Engineer: The target is a VapC family toxin from an Actinomycetes type II toxin-antitoxin system, and the binder is a nanobody.

Target sequence: MLVDTHILLWIAEDDPRLGERARELIGSRHPVYYSSMSVLELVIKKMRGRLRVANDICSHLDGEGLRQLPLVGEHSESIAEFPELIGHDPFDTVLLAQAKVKRLEFLTADRRLLALDYDWILDATK

Starting nanobody: QVQLVESGGGLVQPGRSLRLSCAASGYINGGFKRAWYRQAPGKQRELVASITGSGGTNYADSVKGRFTISRDNGKNTVYLQMNSLKPEDTAVYYCNVGLGLYWGQGTQVTVSS

In silico complex, binder last:
């Protein structure tokens, strides 16, 4: 399972928007991935003063029991499989493409991605 | 729904020992870190001890050498052995799974002379 960037924040903040079913899925899956692109997004938001996150994000997530999914060029090329997402957030689009290429369930609260109605795109609010 | 249930808290005299347990009501991925936090009245919640899926441990400086965290992945249970208890250890103790995915309701530990 790959988790969206916002889901990492929701877990860390004990955010009530994270649904009970989603918590059970995260707790039971092997492995639970975070993307290296999520790390980039978090660092950028921290640098812009829009987010408070600890230093050493990768060491923290790895220590909690998550596994990093590195971005490789094939993942980036595969965003072309989603032409309907032109103009959508490139971080979310690339995460979706990574999940498809790696044949992973994708946990997100992004309404536009959920509207694609793939059975492997799971709603984090449920 | 998975729930964490702490037990083993109580009132004890300084210098005595307690053993806390935290049992999960369902399956949890054994790769996730387990931790004990505590919160004293008027203070922020603080990390006491953690144990990774591979068995690596970490302790707050205030408890090193007195407390020992352990886990039994087969039972989805984590333990905190608390020796040489001091009044400053008085708090509600919470167990936690990876990033705060699950929190227990807490168990009161009171160390009173």
């Amino acid at each position: 399972m790959l988790v969206d960037t916002h889901i990492l924040l929701w877990i860390a903040e004990d955010d009530p928007r994270l649904g009970e079913r989603a918590r059970e899925l995260i707790g039971s899956r092997h492995p639970v991935y975070y993307s290296s692109m999520s790390v980039l997004e978090l660092v950028i938001k921290k640098m812009r003063g829009r987010l408070r996150v600890a230093n050493d994000i990768c060491s923290h997530l790895d220590g909690e029991g998550l596994r990093q999914l590195p971005l490789v060029g094939e993942h980036s090329e595969s965003i072309a499989e989603f032409p309907e997402l032109i103009g959508h957030d490139p971080f979310d689009t690339v995460l979706l493409a990574q999940a498809k290429v790696k044949r992973l369930e994708f946990l997100t609260a992004d309404r536009r991605l959920l509207a694609l109605d793939y059975d492997w795109i799971l709603d984090a609010t449920k | 729904q998975v729930q964490l249930v702490e037990s083993g808290g109580g009132l004890v005299q300084p210098g005595r020992s307690l053993r806390l347990s935290c049992a999960a009501s369902g399956y949890i991925n054994g790769g996730f870190k387990r931790a004990w936090y505590r919160q004293a009245p008027g203070k922020q919640r603080e990390l006491v001890a953690s144990i990774t899926g591979s068995g690596g441990t970490n302790y707050a400086d205030s408890v090193k050498g007195r407390f020992t965290i352990s886990r039994d992945n087969g039972k989805n249970t984590v333990y905190l052995q608390m020796n040489s208890l001091k009044p400053e250890d008085t708090a509600v103790y919470y167990c936690n799974v990876g990033l705060g995915l699950y929190w227990g309701q807490g168990t009161q530990v009171t160390v009173s002379s």

Where is the site?

Analyst: It spans the target's helices and loops from Ile11 to Val32 and from His60 to Leu66, mixing hydrophobic side chains with charged ones such as Arg23 and Glu64. Numbering is sequential along each chain, not by an antibody scheme. All structures and binding effects here are computed, not measured.

Engineer: What does the first trial, Lys33Asn in the binder's CDR1, do?

Analyst: It ranks far lower than the start. Lys33 forms a salt bridge with target Glu64, rests against it and shares a backbone hydrogen bond with it. Asparagine is shorter and neutral, and the variant has no reliable placement on the target, which suggests that the charge pairing matters.

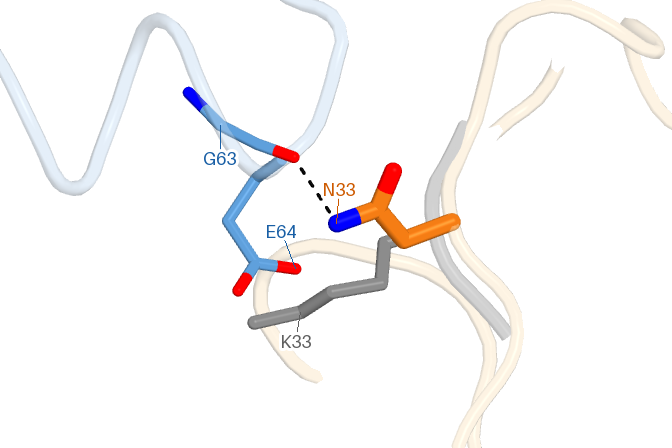
Lys33Asn beside target Gly63 and Glu64, with the old side chain gray, the new one orange and target residues blue. These views use one predicted model apiece and draw its polar contacts as dashes; some don't hold up in repeat predictions, and the text doesn't count them.

Engineer: And Tyr27Met, in the same loop?

Analyst: Predicted binding is sharply reduced. Tyr27 lies against target Ser28, whereas the methionine variant cannot be positioned with confidence. A flexible chain may be a poor substitute for the flat ring.

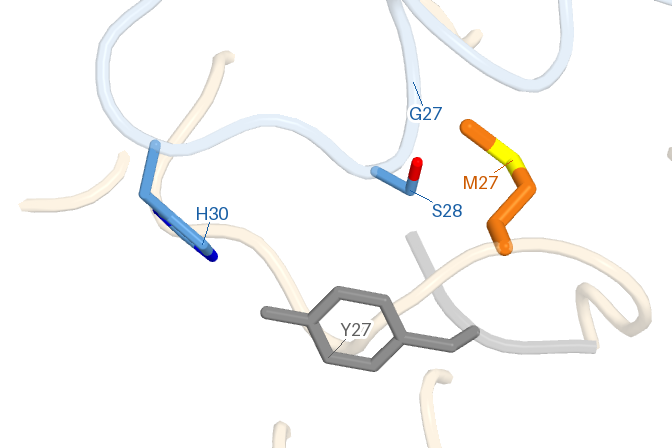
Tyr27Met laid onto the earlier design's pose, near target Gly27, Ser28 and His30.

Engineer: How does Leu101Phe + Tyr102Phe fare in CDR3?

Analyst: The calculation strongly disfavors it. Leu101 contacts target Arg23 and Ile26, and its backbone hydrogen-bonds to that arginine, while Tyr102 bonds to the arginine's backbone. The pair adds bulk at one position and removes a hydroxyl at the other. No dependable complex emerges, and the trial cannot separate the two effects.

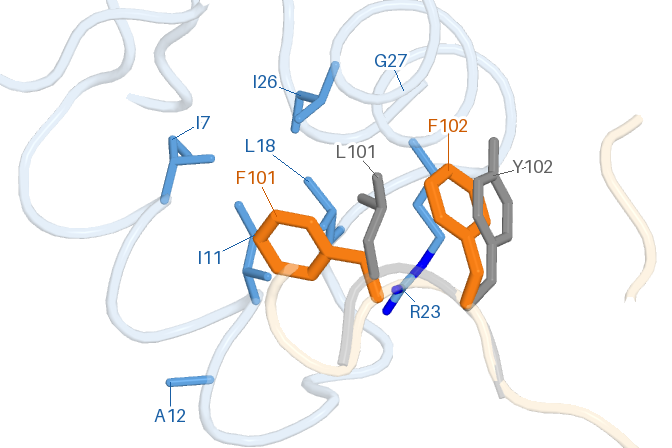
Leu101Phe + Tyr102Phe overlaid on the earlier pose, with target residues including Ile11, Arg23 and Ile26.

Engineer: What about Ile28Gln in CDR1?

Analyst: It ranks far lower. Ile28 only grazes target Gly27, so its contacts don't explain why the glutamine variant's placement becomes uncertain. The isoleucine might support the loop's own shape.

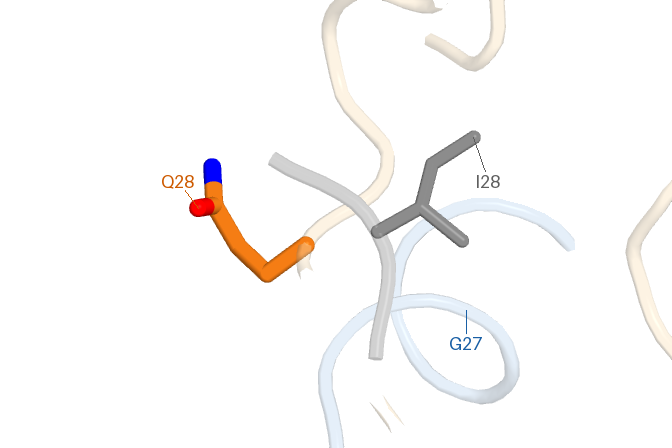
Ile28Gln overlaid on the earlier pose, beside target Gly27.

Engineer: What happens with Leu101Gly?

Analyst: Predicted binding falls steeply, and no clear binding mode remains. Glycine removes the side chain that meets target Arg23 and Ile26, probably leaving a gap and loosening CDR3.

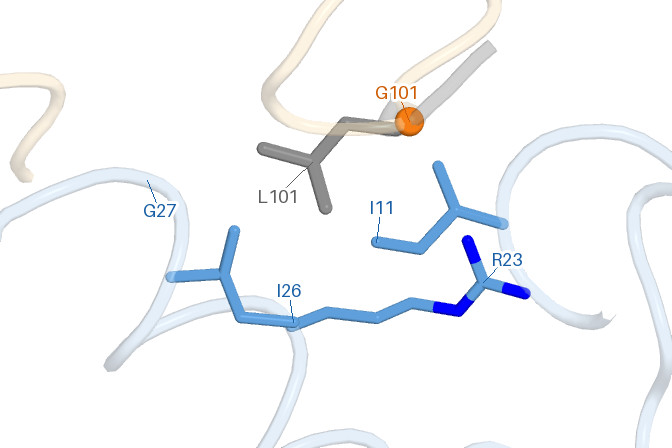
Leu101Gly laid onto the earlier pose, with target Ile11, Arg23, Ile26 and Gly27.

Engineer: And Gly31Val in CDR1?

Analyst: It is heavily disfavored by the calculation. Gly31 has only marginal contact with target Glu64 and Gly65, and with valine the complex is uncertain. A side chain that branches next to the backbone may not suit this loop's conformation.

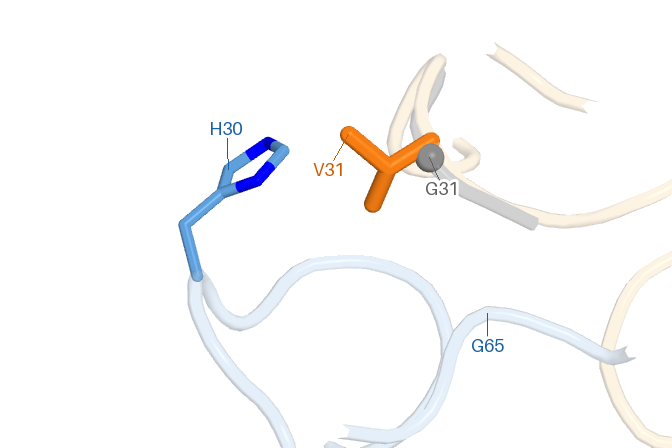
Gly31Val overlaid on the earlier pose, near target His30 and Gly65.

Engineer: How about Gly98Pro, near the start of CDR3?

Analyst: That ranks far below the start, which is still the best design so far. Gly98 just brushes target Ile11 and Glu64, and the proline variant finds no convincing fit. Proline restricts the backbone and lacks an amide hydrogen, either of which could distort the loop.

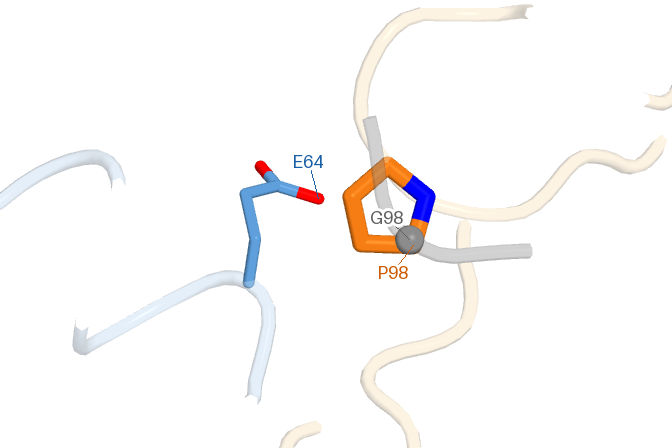
Gly98Pro laid onto the earlier pose, beside target Glu64.

Engineer: What does Gly31Ser + Tyr102Phe give?

Analyst: The modelled interface improves, making this the best design so far. Ser31 only skims target His30, Glu64 and Gly65. Phe102 trades tyrosine's hydrogen bond for packing against target Arg23, whose long side chain can suit an aromatic ring. In the binder's framework, Val2 gains a backbone hydrogen bond to target Glu24, while Gln1 loses contact with target Glu20. Both mutations carry forward, though neither can be credited alone.

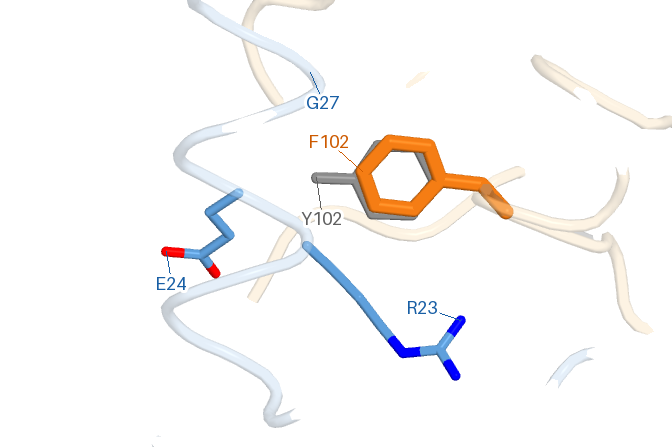
Tyr102Phe with target Arg23, Glu24 and Gly27.

Engineer: On that design, what does Asn29Gln do in CDR1?

Analyst: Predicted binding is greatly reduced. Asn29 hydrogen-bonds to the target backbone at Gly27 and Arg29, and both bonds to and leans on target His30. Glutamine keeps the amide but gives no trustworthy placement, so its extra methylene probably puts that group out of register.

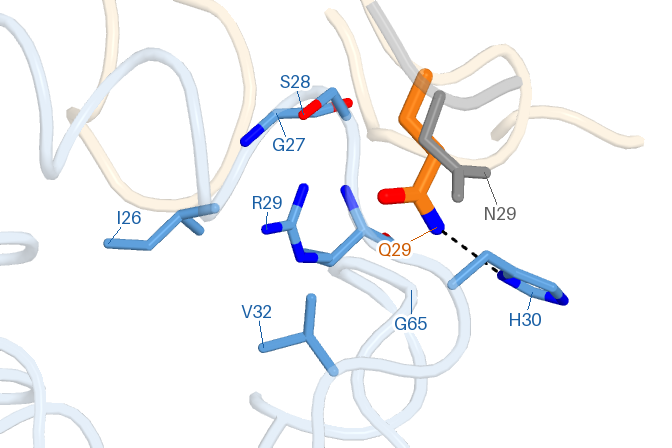
Asn29Gln with target Ile26 through His30, Val32 and Gly65.

Engineer: And Leu101Met?

Analyst: It ranks lower, so leucine stays. In the best design so far, Leu101 sits against target Ile11, Arg23 and Ile26. Methionine keeps the isoleucine contacts and the backbone hydrogen bond to Arg23, but stops packing against that arginine. Binder Phe32 gains contact with target Gly65, while binder Val2 loses its bond to target Glu24 and binder Leu99 leaves target His60. Shape seems to matter as well as hydrophobicity.

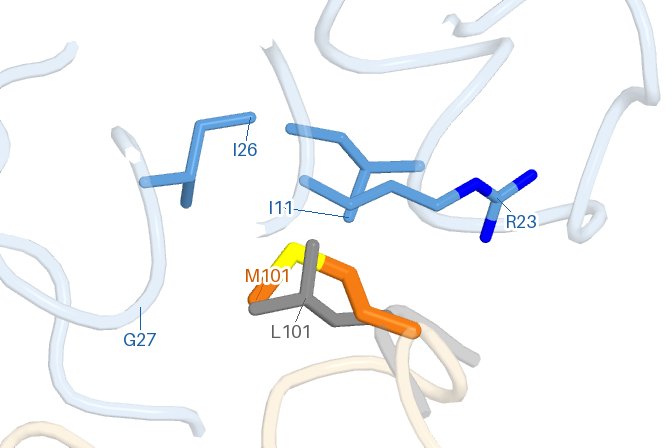
Leu101Met among target Ile11, Arg23, Ile26 and Gly27.

Engineer: What about Leu99Lys, also in CDR3?

Analyst: The calculation strongly disfavors it. Leu99 nestles against target Ile11, His60 and Glu64, with backbone hydrogen bonds to target Ala12 and Glu64. Lysine could in principle pair with the glutamate, yet the variant has no reliable fit. Placing a charge on this partly hydrophobic surface is probably costly.

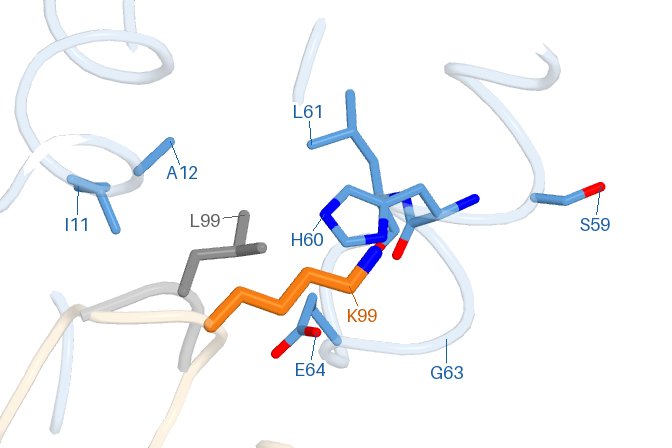
Leu99Lys overlaid on the earlier pose, with target residues including Ile11, Ala12, His60 and Glu64.

Engineer: How does Ile28His compare?

Analyst: It ranks far below the best design so far. Like glutamine, histidine leaves the complex uncertain. The faint contact between Ile28 and target Gly27 again offers no explanation, and a role within the binder remains an inference.

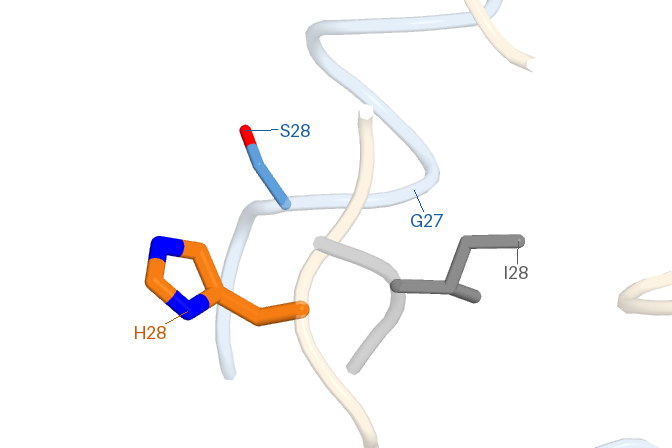
Ile28His laid onto the earlier pose, near target Gly27 and Ser28.

Engineer: And Leu101Ser?

Analyst: Predicted binding is much reduced, with no settled arrangement of the two proteins. Small, polar serine presumably cannot cover target Ile11, Ile26 and the stem of Arg23 as leucine does.

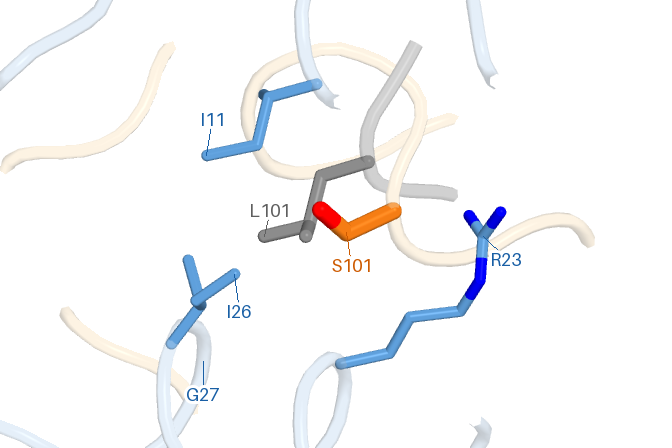
Leu101Ser with target Ile11, Arg23, Ile26 and Gly27.

Engineer: What does Gly98Leu do?

Analyst: It ranks higher and becomes the best design so far. Where glycine hardly reaches the target, Leu98 presses against target Glu64 and Leu66, plausibly filling empty space without proline's backbone restriction. Binder Phe32 also gains contact with target Gly65. The bond from binder Val2 to target Glu24 is lost, as is the contact between binder Leu99 and target His60.

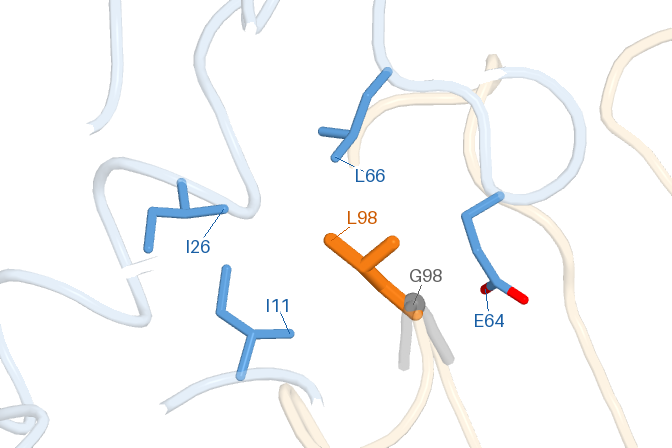
Gly98Leu with target Ile11, Ile26, Glu64 and Leu66.

Engineer: From there, what about Ile28Val + Leu98Ile?

Analyst: The modelled interface deteriorates greatly, and neither mutation is kept. The contacts don't show why: Val28 still grazes target Gly27, and Ile98 still meets target Glu64 and Leu66. The earlier results at binder position 28 make valine a suspect, but the shifted branch at 98 could also contribute.

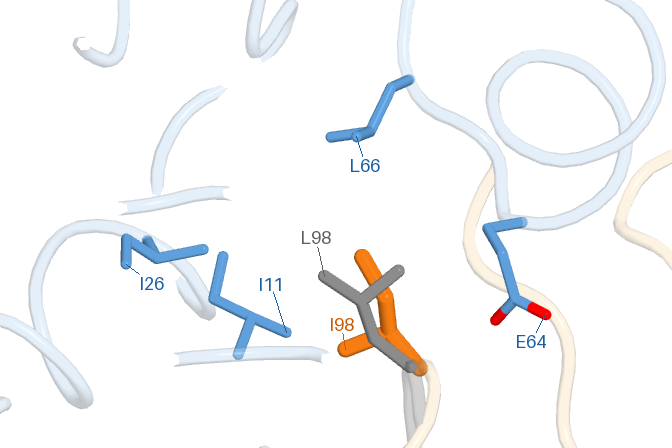
Leu98Ile with target Ile11, Ile26, Glu64 and Leu66.

Engineer: How does Gly100Asn fare in CDR3?

Analyst: Predicted binding is improved, and the mutation joins the best design so far. Asn100 retains glycine's backbone hydrogen bonds to target Ile11 and Arg23. Its side chain adds bonds to the target backbone at Ile11 and Ala12 and rests against target Asp14, although binder Phe102 loses contact with target Gly27. A short amide appears well matched to this exposed backbone near a helix end.

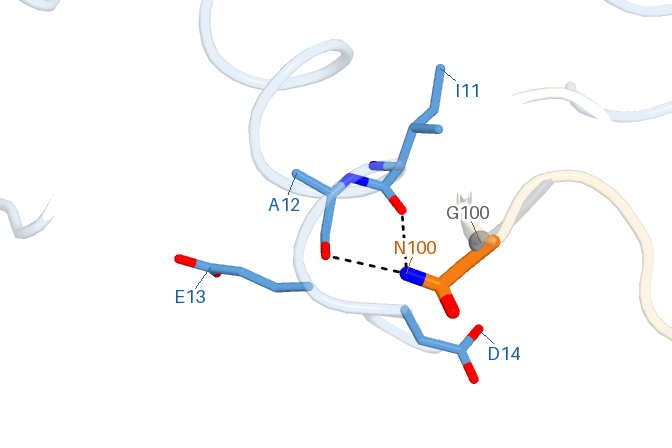
Gly100Asn beside target Ile11, Ala12, Glu13 and Asp14.

Engineer: And Asn100Arg at the same position?

Analyst: It ranks lower, so asparagine stays. Arginine keeps the bonds made by the binder backbone and lies against target Ala12 and Asp14, but loses the side-chain hydrogen bonds. No salt bridge with that aspartate appears in exchange, which may explain the drop.

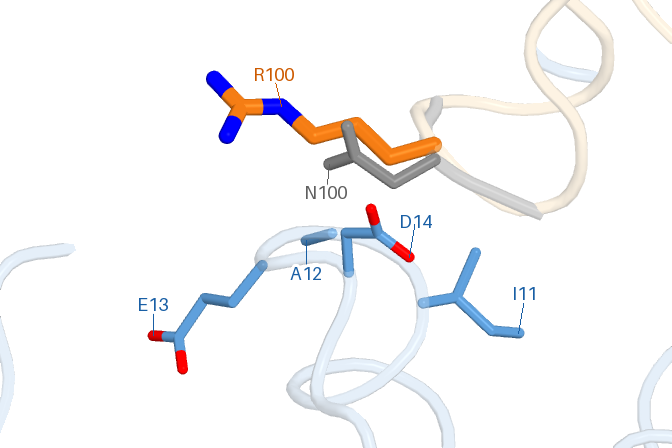
Asn100Arg beside target Ile11, Ala12, Glu13 and Asp14.

Engineer: What does Ser31Lys do in CDR1?

Analyst: Predicted binding is essentially unchanged, and serine is retained. Lysine replaces light touches on target His30, Glu64 and Gly65 with fuller contact on His30. Since a long side chain is tolerated, size alone is unlikely to explain valine's result, though that comes from a different background.

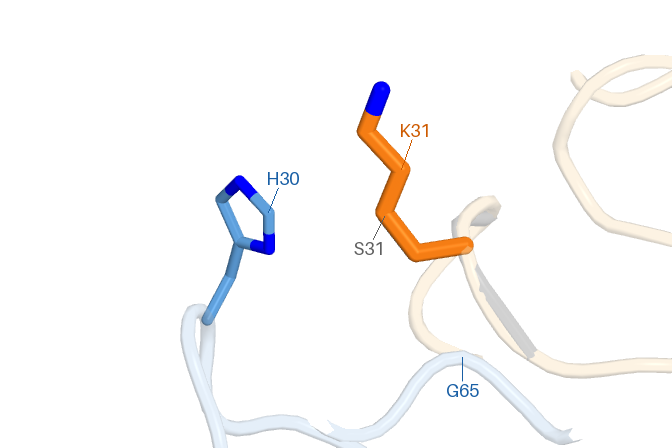
Ser31Lys near target His30 and Gly65.

Engineer: Which design is best overall?

Analyst: The one carrying Gly31Ser + Gly98Leu + Gly100Asn + Tyr102Phe. It ranks far higher than the start, and its interface is predicted with confidence.

Final nanobody: QVQLVESGGGLVQPGRSLRLSCAASGYINGSFKRAWYRQAPGKQRELVASITGSGGTNYADSVKGRFTISRDNGKNTVYLQMNSLKPEDTAVYYCNVLLNLFWGQGTQVTVSS

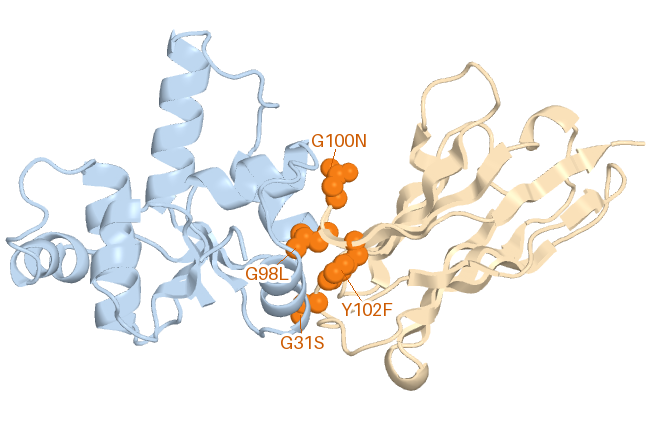
The whole final complex, with the target pale blue, the binder pale orange and side chains that differ from the start as orange spheres.

Engineer: What does this target want from a binder?

Analyst: The predictions favor a CDR3 with leucines at 98, 99 and 101, covering target Ile11, Ile26 and Leu66 and lying along target Arg23 and Glu64. Between them, binder position 100 does best with asparagine, whose short amide reaches the target backbone. Binder Phe102 and Ser31 are favored as a pair.

In CDR1, the calculation favors keeping the positive charge of Lys33 opposite target Glu64, the short amide of Asn29 beside target His30, and the ring of Tyr27 against target Ser28. It also favors retaining binder Ile28 despite its minimal contact. Binder Phe32 covers target Ile26 and Val32, though no trial tests it.

Predicted binding suffers with lysine at binder position 99, proline at 98, valine at 31, or glycine or serine at 101, and less severely with methionine at 101 or arginine at 100. Similar chemistry does not ensure a fit here, and a nearby acidic residue is not reason enough to add a positive charge. The predictions instead favor preserving these anchors and giving the CDR3 glycines side chains that match the surface they face.